Nanobody substitutions against a tail fiber protein

The target is a tail fiber protein from Enterobacteriaceae: MGAGAPPIGIPFFWPSAAMPNTVMPEWADMVFMKFNGASFSATTYPQLALVFPSLVIPEARGEFLRTWDDGRGVDSGRALLSAQGDAIRNITGSFGGTTNNDTCSVLGQGVGVFANGTSLVTPTNGSVIGSATRPVTMTLDVSRQVPTASENRSRNIAFNFLVRAK

The starting nanobody, numbered sequentially along its chain: EVQLVESGGGLVQAGGSLRLFCAASGFTISNYRVAWLRQAPGKRREWVAMIEPKGKTERADSVKDRFTISRDNAKNTVSLQMNSLKPEDTAIYFCAAALLSRPRGYYLRIHWGQGTQVTVSS

The two are predicted to dock like this:
Amino acid sequence: MGAGAPPIGIPFFWPSAAMPNTVMPEWADMVFMKFNGASFSATTYPQLALVFPSLVIPEARGEFLRTWDDGRGVDSGRALLSAQGDAIRNITGSFGGTTNNDTCSVLGQGVGVFANGTSLVTPTNGSVIGSATRPVTMTLDVSRQVPTASENRSRNIAFNFLVRAK
Amino acid sequence: EVQLVESGGGLVQAGGSLRLFCAASGFTISNYRVAWLRQAPGKRREWVAMIEPKGKTERADSVKDRFTISRDNAKNTVSLQMNSLKPEDTAIYFCAAALLSRPRGYYLRIHWGQGTQVTVSS
Repeated sequence: MGAGAPPIGIPFFWPSAAMPNTVMPEWADMVFMKFNGASFSATTYPQLALVFPSLVIPEARGEFLRTWDDGRGVDSGRALLSAQGDAIRNITGSFGGTTNNDTCSVLGQGVGVFANGTSLVTPTNGSVIGSATRPVTMTLDVSRQVPTASENRSRNIAFNFLVRAK
Repeated sequence: EVQLVESGGGLVQAGGSLRLFCAASGFTISNYRVAWLRQAPGKRREWVAMIEPKGKTERADSVKDRFTISRDNAKNTVSLQMNSLKPEDTAIYFCAAALLSRPRGYYLRIHWGQGTQVTVSS
């Protein structure tokens, strides 16, 4: 009667909004729970209480799973089941011109993420004719080149994340 | 460093009483949900009792009228008072502690003890 069902306490991915016990007749007497931060009864689910002795199923909806660091040092001090927000490594750089006799070069001296592009022989002086305007600032906006969102994320596919309780 | 250590186990006659302690080092136990579990040789592990930070307790039906879980914030310990002990209570007793965030549902830290032996002679 356990016909291919996950063992109690083992998390698994389920590709439907309909719970497994309503879809699979051979699992009809089983209970599955979502990782949604809910409390559960140790009297009703004594085996699940062995896995979660605090009687709370962690909130994990919308999370990427990351394997536990366990002393490796890639994610130092990380507690099992704990949540972690998104982050990227810092990216820095600078650029600017010179104030000496090279007054025709406004862009240069790239540092970090900025690098000098193609260099050409350029005039050493210039003038403004008429009402022409030029930008006096430059703006960095990565959304012009890559997709952006309110959080960092990999490409992904969504599953229900469940655990068998009974 | 950071530890959760059980103590108070031993040999006791049937009908007697014993008090187990779960002591925290390096963290404040009163902020944690603290549970007791037990495992007898050759038997499945059982969940026994739990106390929440706000003081609410839960106990397994098999021990509900004999065991009491409590917390001493000054000593940074959780205790399990076991009365009317039976040979069936013979087991290694473990404590586990979990810190949950606000809002409810995010685990922050989990600690397990190594266990203390309780033997109830008939």

All structures and binding effects here are computed estimates that only experiments could confirm.

1. What happens on changing the binder's tyrosine 107 to phenylalanine? Predicted affinity decreases sharply, and the starting design remains the current lead. Tyr107, in CDR3, packs against target Val56, Pro58 and Leu81 and hydrogen-bonds to the Val56 backbone. The variant cannot be placed reliably on the target. Since phenylalanine lacks only the hydroxyl, that group probably helps anchor the loop.

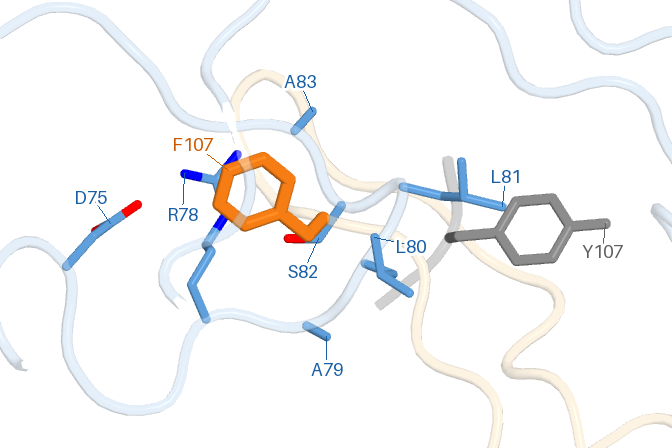
Tyrosine 107 to phenylalanine is overlaid on the earlier pose, with the old side chain gray, the new one orange and target residues, including Leu81 and Ala83, blue. Dashes in these pictures mark polar contacts in a single prediction; the text goes by what most predictions agree on, which may be fewer bonds.

2. How does CDR3 respond to changing leucine 100 to glycine, tyrosine 106 to asparagine and leucine 108 to valine? The variant greatly underperforms in silico and is dropped. In the current lead, Leu100 rests on target Val56, Tyr106 meets target Glu59 and Ala83, and Leu108 grazes target Ala79 and Ser82. The smaller replacements may remove too much packing surface, but no dependable complex emerges to show it.

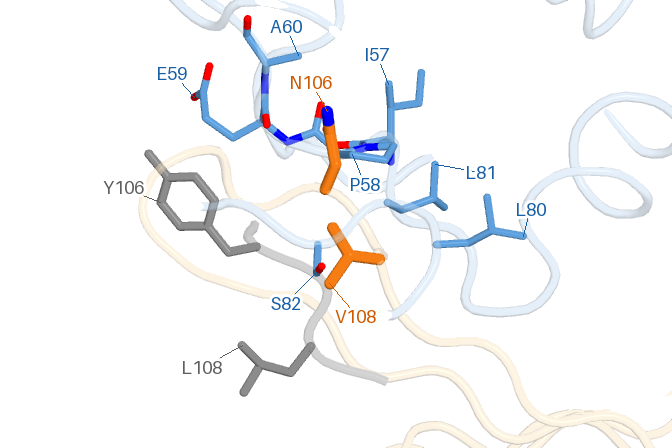
Tyrosine 106 to asparagine and leucine 108 to valine are overlaid on the earlier pose near target Glu59 and Ser82.

3. What comes of changing arginine 33 to glutamine in CDR1 and alanine 98 to valine in CDR3? Predicted affinity increases, making this the current lead. Like arginine, Gln33 packs against target Ser54 and hydrogen-bonds to its backbone. Val98 sits against the same serine, which alanine only brushes, and binder Tyr107 gains a hydrogen bond to it. Closer packing may explain the gain, though this round alone cannot separate the substitutions.

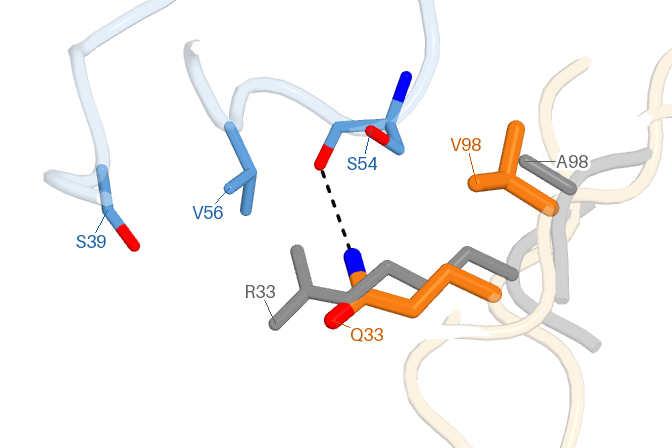
Arginine 33 to glutamine and alanine 98 to valine appear with target Ser39, Ser54 and Val56.

4. What if CDR3 changes valine 98 to phenylalanine, serine 101 to glycine and tyrosine 107 to alanine? Predicted affinity is far lower, so the current lead stays. Beforehand, Val98 touches target Ser54 and Ser101 has no lasting contact. The variant's placement is uncertain, but alanine cannot supply Tyr107's ring or its side-chain hydrogen bonds to target Ser54 and Val56, a plausible cost.

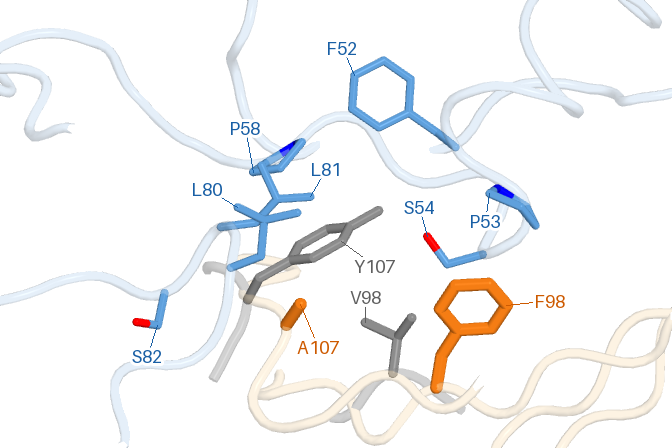
Tyrosine 107 to alanine and valine 98 to phenylalanine appear near target Pro53, Ser54, Pro58 and Leu81.

5. How does the binder fare on changing glutamine 33 to leucine and, in CDR3, alanine 96 to arginine? The pair is predicted to be strongly deleterious and is set aside, with no trustworthy bound structure. Leucine's side chain cannot keep Gln33's hydrogen bond to the target's Ser54 backbone. Ala96 makes no consistent contact in the current lead, but a long, charged arginine may fit poorly there. Either could be responsible.

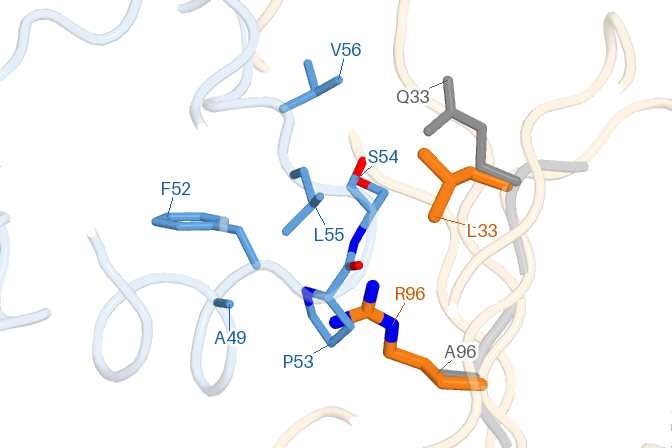
Glutamine 33 to leucine and alanine 96 to arginine are overlaid on the earlier pose near target Pro53 and Ser54.

6. What follows from changing valine 98 to phenylalanine, leucine 100 to threonine and tyrosine 107 to isoleucine? Predicted affinity decreases steeply, and none of these is kept. Threonine offers less nonpolar surface for target Val56, isoleucine lacks tyrosine's ring and hydroxyl, and phenylalanine adds bulk where valine meets target Ser54. With the complex unresolved, their individual effects are unclear.

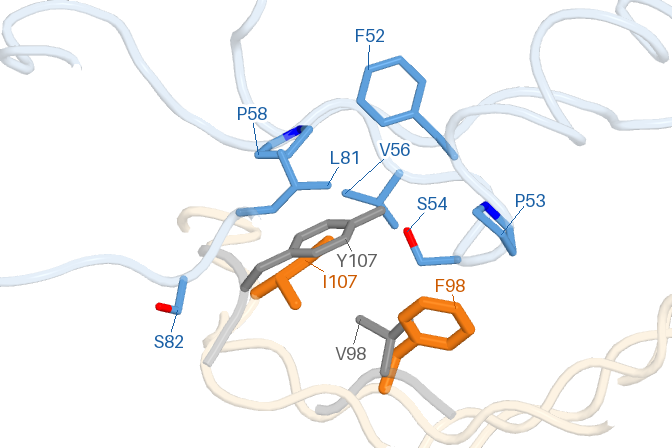
Tyrosine 107 to isoleucine and valine 98 to phenylalanine appear with target Pro53, Ser54, Val56 and Pro58.

7. What about tyrosine 107 to leucine alone? It underperforms by a wide margin in silico, leaving the current lead in place. Leucine is hydrophobic, like target Val56, Pro58 and Leu81, yet the variant finds no convincing orientation. Nonpolar character seems insufficient without tyrosine's reach and its hydrogen bonds to target Ser54 and Val56.

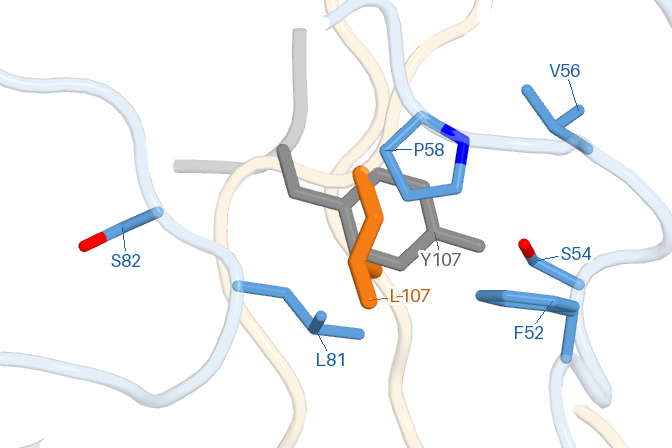
Tyrosine 107 to leucine is overlaid on the earlier pose among target Ser54, Val56, Pro58 and Leu81.

8. What does changing alanine 35 to isoleucine do in CDR1? Predicted affinity is lower, so alanine stays. Ile35 keeps the contact with target Pro53 and adds Ser54, while binder Glu58 gains contacts with target Ser41 and Ala42. However, the binder's framework loses packing: Leu37 and Arg45 leave target Leu50, and Trp112 leaves Pro53. The branched side chain may tilt the nanobody away from that patch.

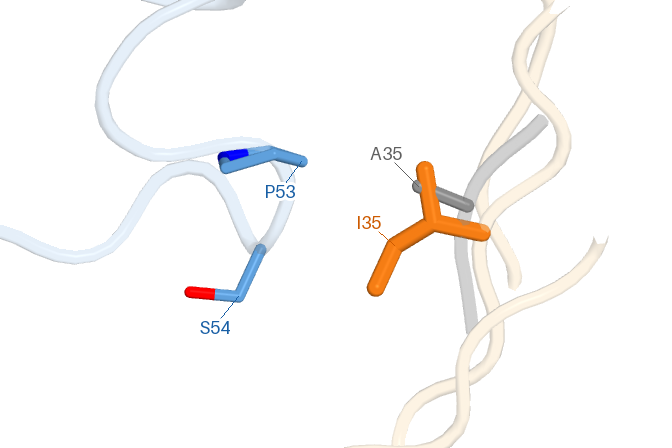
Alanine 35 to isoleucine appears beside target Pro53 and Ser54.

9. Where does changing leucine 100 to valine, arginine 104 to tyrosine and tyrosine 107 to serine leave the binder? Its predicted affinity is much lower, and the variant is discarded. No clear binding mode emerges. Valine shortens the side chain facing target Val56, while Arg104 only skims target Gly37 and Glu59 to begin with. The likeliest cost is at position 107, where serine's hydroxyl probably falls short of tyrosine's partners.

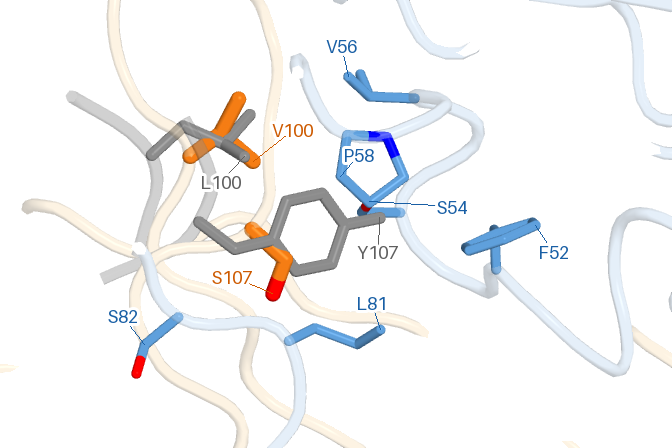
Tyrosine 107 to serine and leucine 100 to valine are overlaid on the earlier pose near target Val56, Pro58 and Leu81.

10. What is the effect of changing arginine 104 to tyrosine and tyrosine 106 to phenylalanine? This CDR3 pair is predicted to be deleterious and is not retained. Tyr104 stays peripheral, lightly touching target Asn36, Gly37 and Glu59. Phe106 preserves packing with target Glu59 and Ala83, but merely rests against Glu63, to which tyrosine hydrogen-bonds. Losing that donor to a carboxylate may explain the decline, though it is not tested alone.

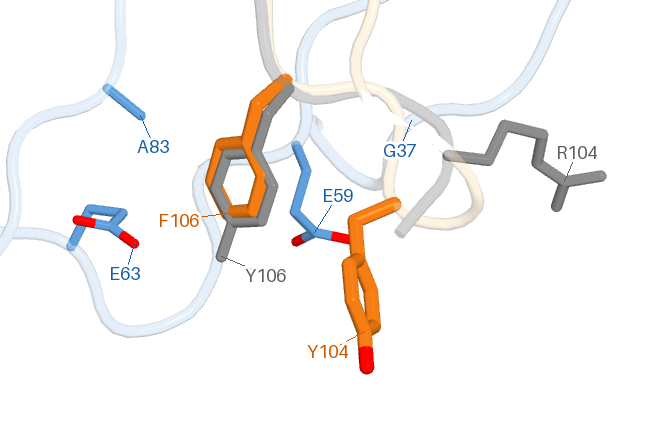
Tyrosine 106 to phenylalanine and arginine 104 to tyrosine appear with target Gly37, Glu59, Glu63 and Ala83.

11. And if arginine 104 to tyrosine accompanies tyrosine 106 to leucine and tyrosine 107 to serine? A large decrease in predicted affinity leaves the current lead unchanged. The new contacts cannot be assigned with confidence. Removing the neighboring tyrosines probably costs both packing, around target Pro58, Glu59 and Leu81, and hydrogen bonds to target Ser54, Val56 and Glu63.

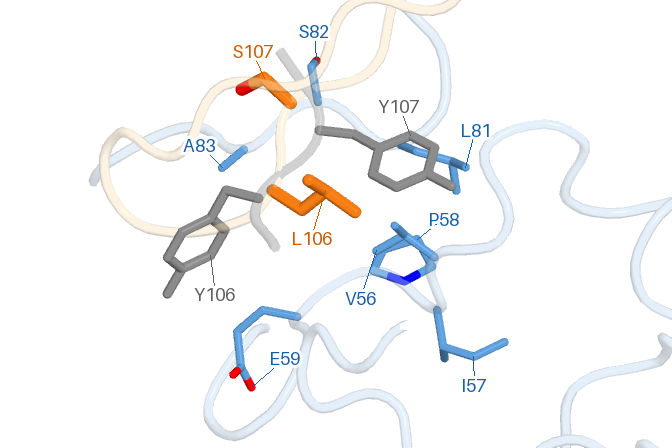
Tyrosine 107 to serine and tyrosine 106 to leucine appear near target Val56, Pro58, Glu59 and Leu81.

12. What happens on reverting glutamine 33 to arginine? The variant outperforms the current lead in silico and replaces it. Arg33 keeps the packing and backbone hydrogen bond at target Ser54 and also reaches Val56, while binder Tyr106 adds packing against target Glu63. Arginine's length seems useful here. The design now differs from the start only by Val98, which points to that substitution as the source of round 3's gain.

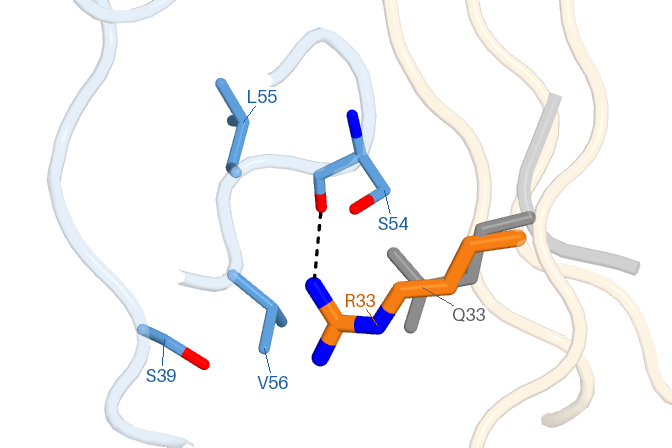
Glutamine 33 to arginine appears with target Ser39, Ser54, Leu55 and Val56.

13. How do glutamate 58 to aspartate, valine 98 to phenylalanine and leucine 100 to isoleucine perform together? Predicted affinity is higher, and all three enter the current lead. Asp58, in CDR2, still hydrogen-bonds to the target's Ala42 backbone and touches Leu55, and Ile100 still meets target Val56. Phe98 covers target Pro53 as well as Ser54. Binder Arg33 gains a hydrogen bond to target Ser39, and binder Ile110 gains packing with target Ala79. Aromatic rings often pack well against proline, but no substitution can take sole credit.

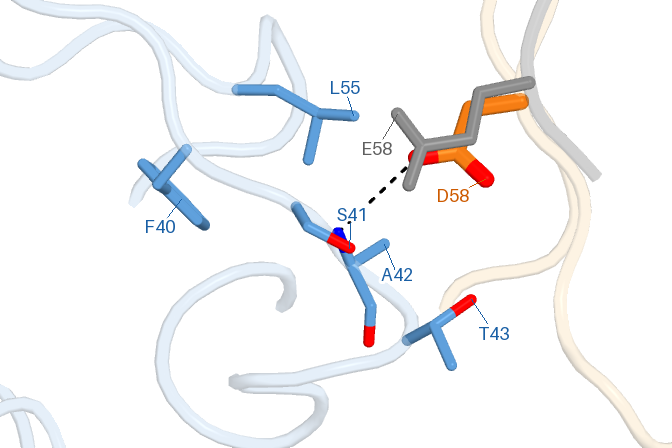
Glutamate 58 to aspartate appears near target Ser41, Ala42, Thr43 and Leu55.

14. What results from changing aspartate 58 to glutamate, glycine 105 to serine and tyrosine 107 to serine? The combination is predicted to be highly deleterious and is dropped, with no well-defined complex. Gly105 forms a backbone-to-backbone hydrogen bond with target Glu59, and serine might disturb that loop shape. Glutamate is accommodated in earlier leads, so losing Tyr107's packing and hydrogen bonds is a stronger suspect.

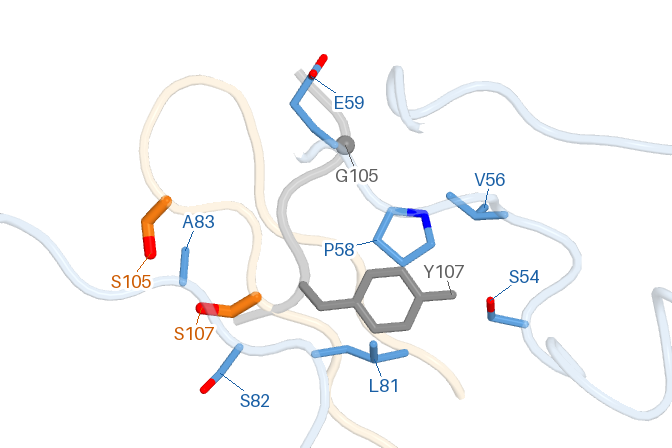
Tyrosine 107 to serine and glycine 105 to serine appear with target Val56, Pro58, Glu59 and Ala83.

15. How does isoleucine 110 to glutamate affect CDR3? Predicted affinity decreases, so isoleucine remains. Ile110 lies against target Ala79, whereas Glu110 only grazes target Leu80, and binder Tyr106 loses its hydrogen bond to target Glu63. A carboxylate probably suits this nonpolar stretch poorly and may shift the loop.

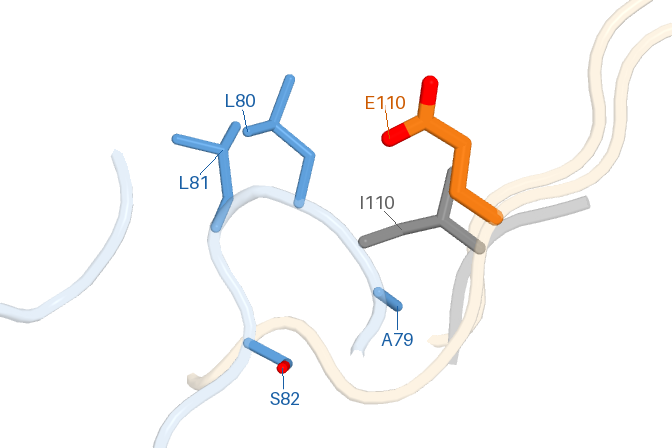
Isoleucine 110 to glutamate appears beside target Ala79, Leu80, Leu81 and Ser82.

16. What if the binder changes arginine 33 to tryptophan and tyrosine 107 to tryptophan? It underperforms severely in silico, and the current lead stands. Trp33 still touches target Ser54 and Val56 but loses the hydrogen bonds to Ser39 and Ser54. Trp107 packs against target Phe52, Pro58 and Leu81, giving up Val56 and the bonds to Ser54 and Ala83. Binder Ile110 also leaves target Ala79. Binder Asp61 gains a hydrogen bond to target Thr43, and binder Arg104 no longer sits near the like-charged target Arg61, but these changes apparently cannot compensate.

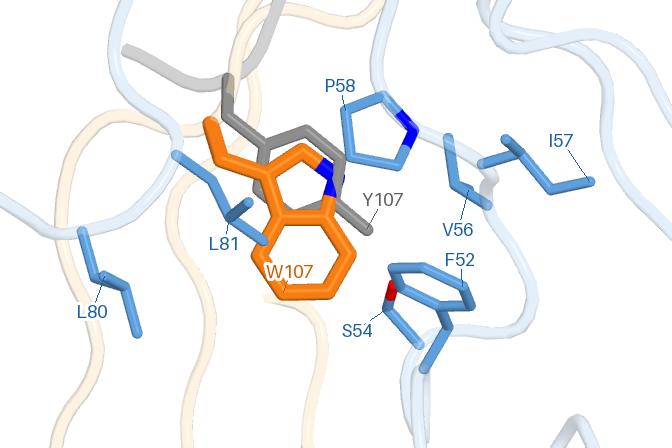
Tyrosine 107 to tryptophan appears among target Phe52, Ser54, Val56, Pro58 and Leu81.

The best design overall comes from round 13, with far higher predicted affinity than the start. Its net substitutions are glutamate 58 to aspartate, alanine 98 to phenylalanine and leucine 100 to isoleucine.

Its sequence is: EVQLVESGGGLVQAGGSLRLFCAASGFTISNYRVAWLRQAPGKRREWVAMIEPKGKTDRADSVKDRFTISRDNAKNTVSLQMNSLKPEDTAIYFCAAFLISRPRGYYLRIHWGQGTQVTVSS

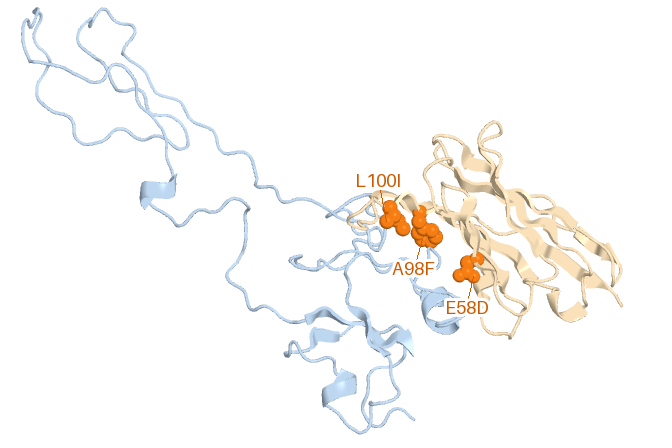
The whole final complex shows the target in pale blue, the binder in pale orange and side chains that differ from the start as orange spheres.

The predictions favor a binder that covers the target's loop from Pro53 to Glu59 with close packing and well-placed hydrogen bonds. The clearest preference is for tyrosine at binder position 107, with its ring against target Val56, Pro58 and Leu81 and its hydroxyl bonding to Ser54 and Val56. They also favor a long hydrogen-bond donor, arginine, at 33, a hydrophobic residue larger than alanine at 98, and a nonpolar one at 110. Grouped substitutions suggest, less firmly, keeping Tyr106 for target Glu63, Gly105 for target Glu59, and leucine or isoleucine at 100. Either acidic residue makes the same contacts at binder position 58.

A small Ala35 appears to let framework Leu37, Arg45, Trp47 and Trp112 settle around target Leu50 and Pro53. The predictions argue against adding bulk at 35, placing a negative charge at 110, trading hydrogen-bonding side chains for merely hydrophobic ones and, above all, replacing Tyr107.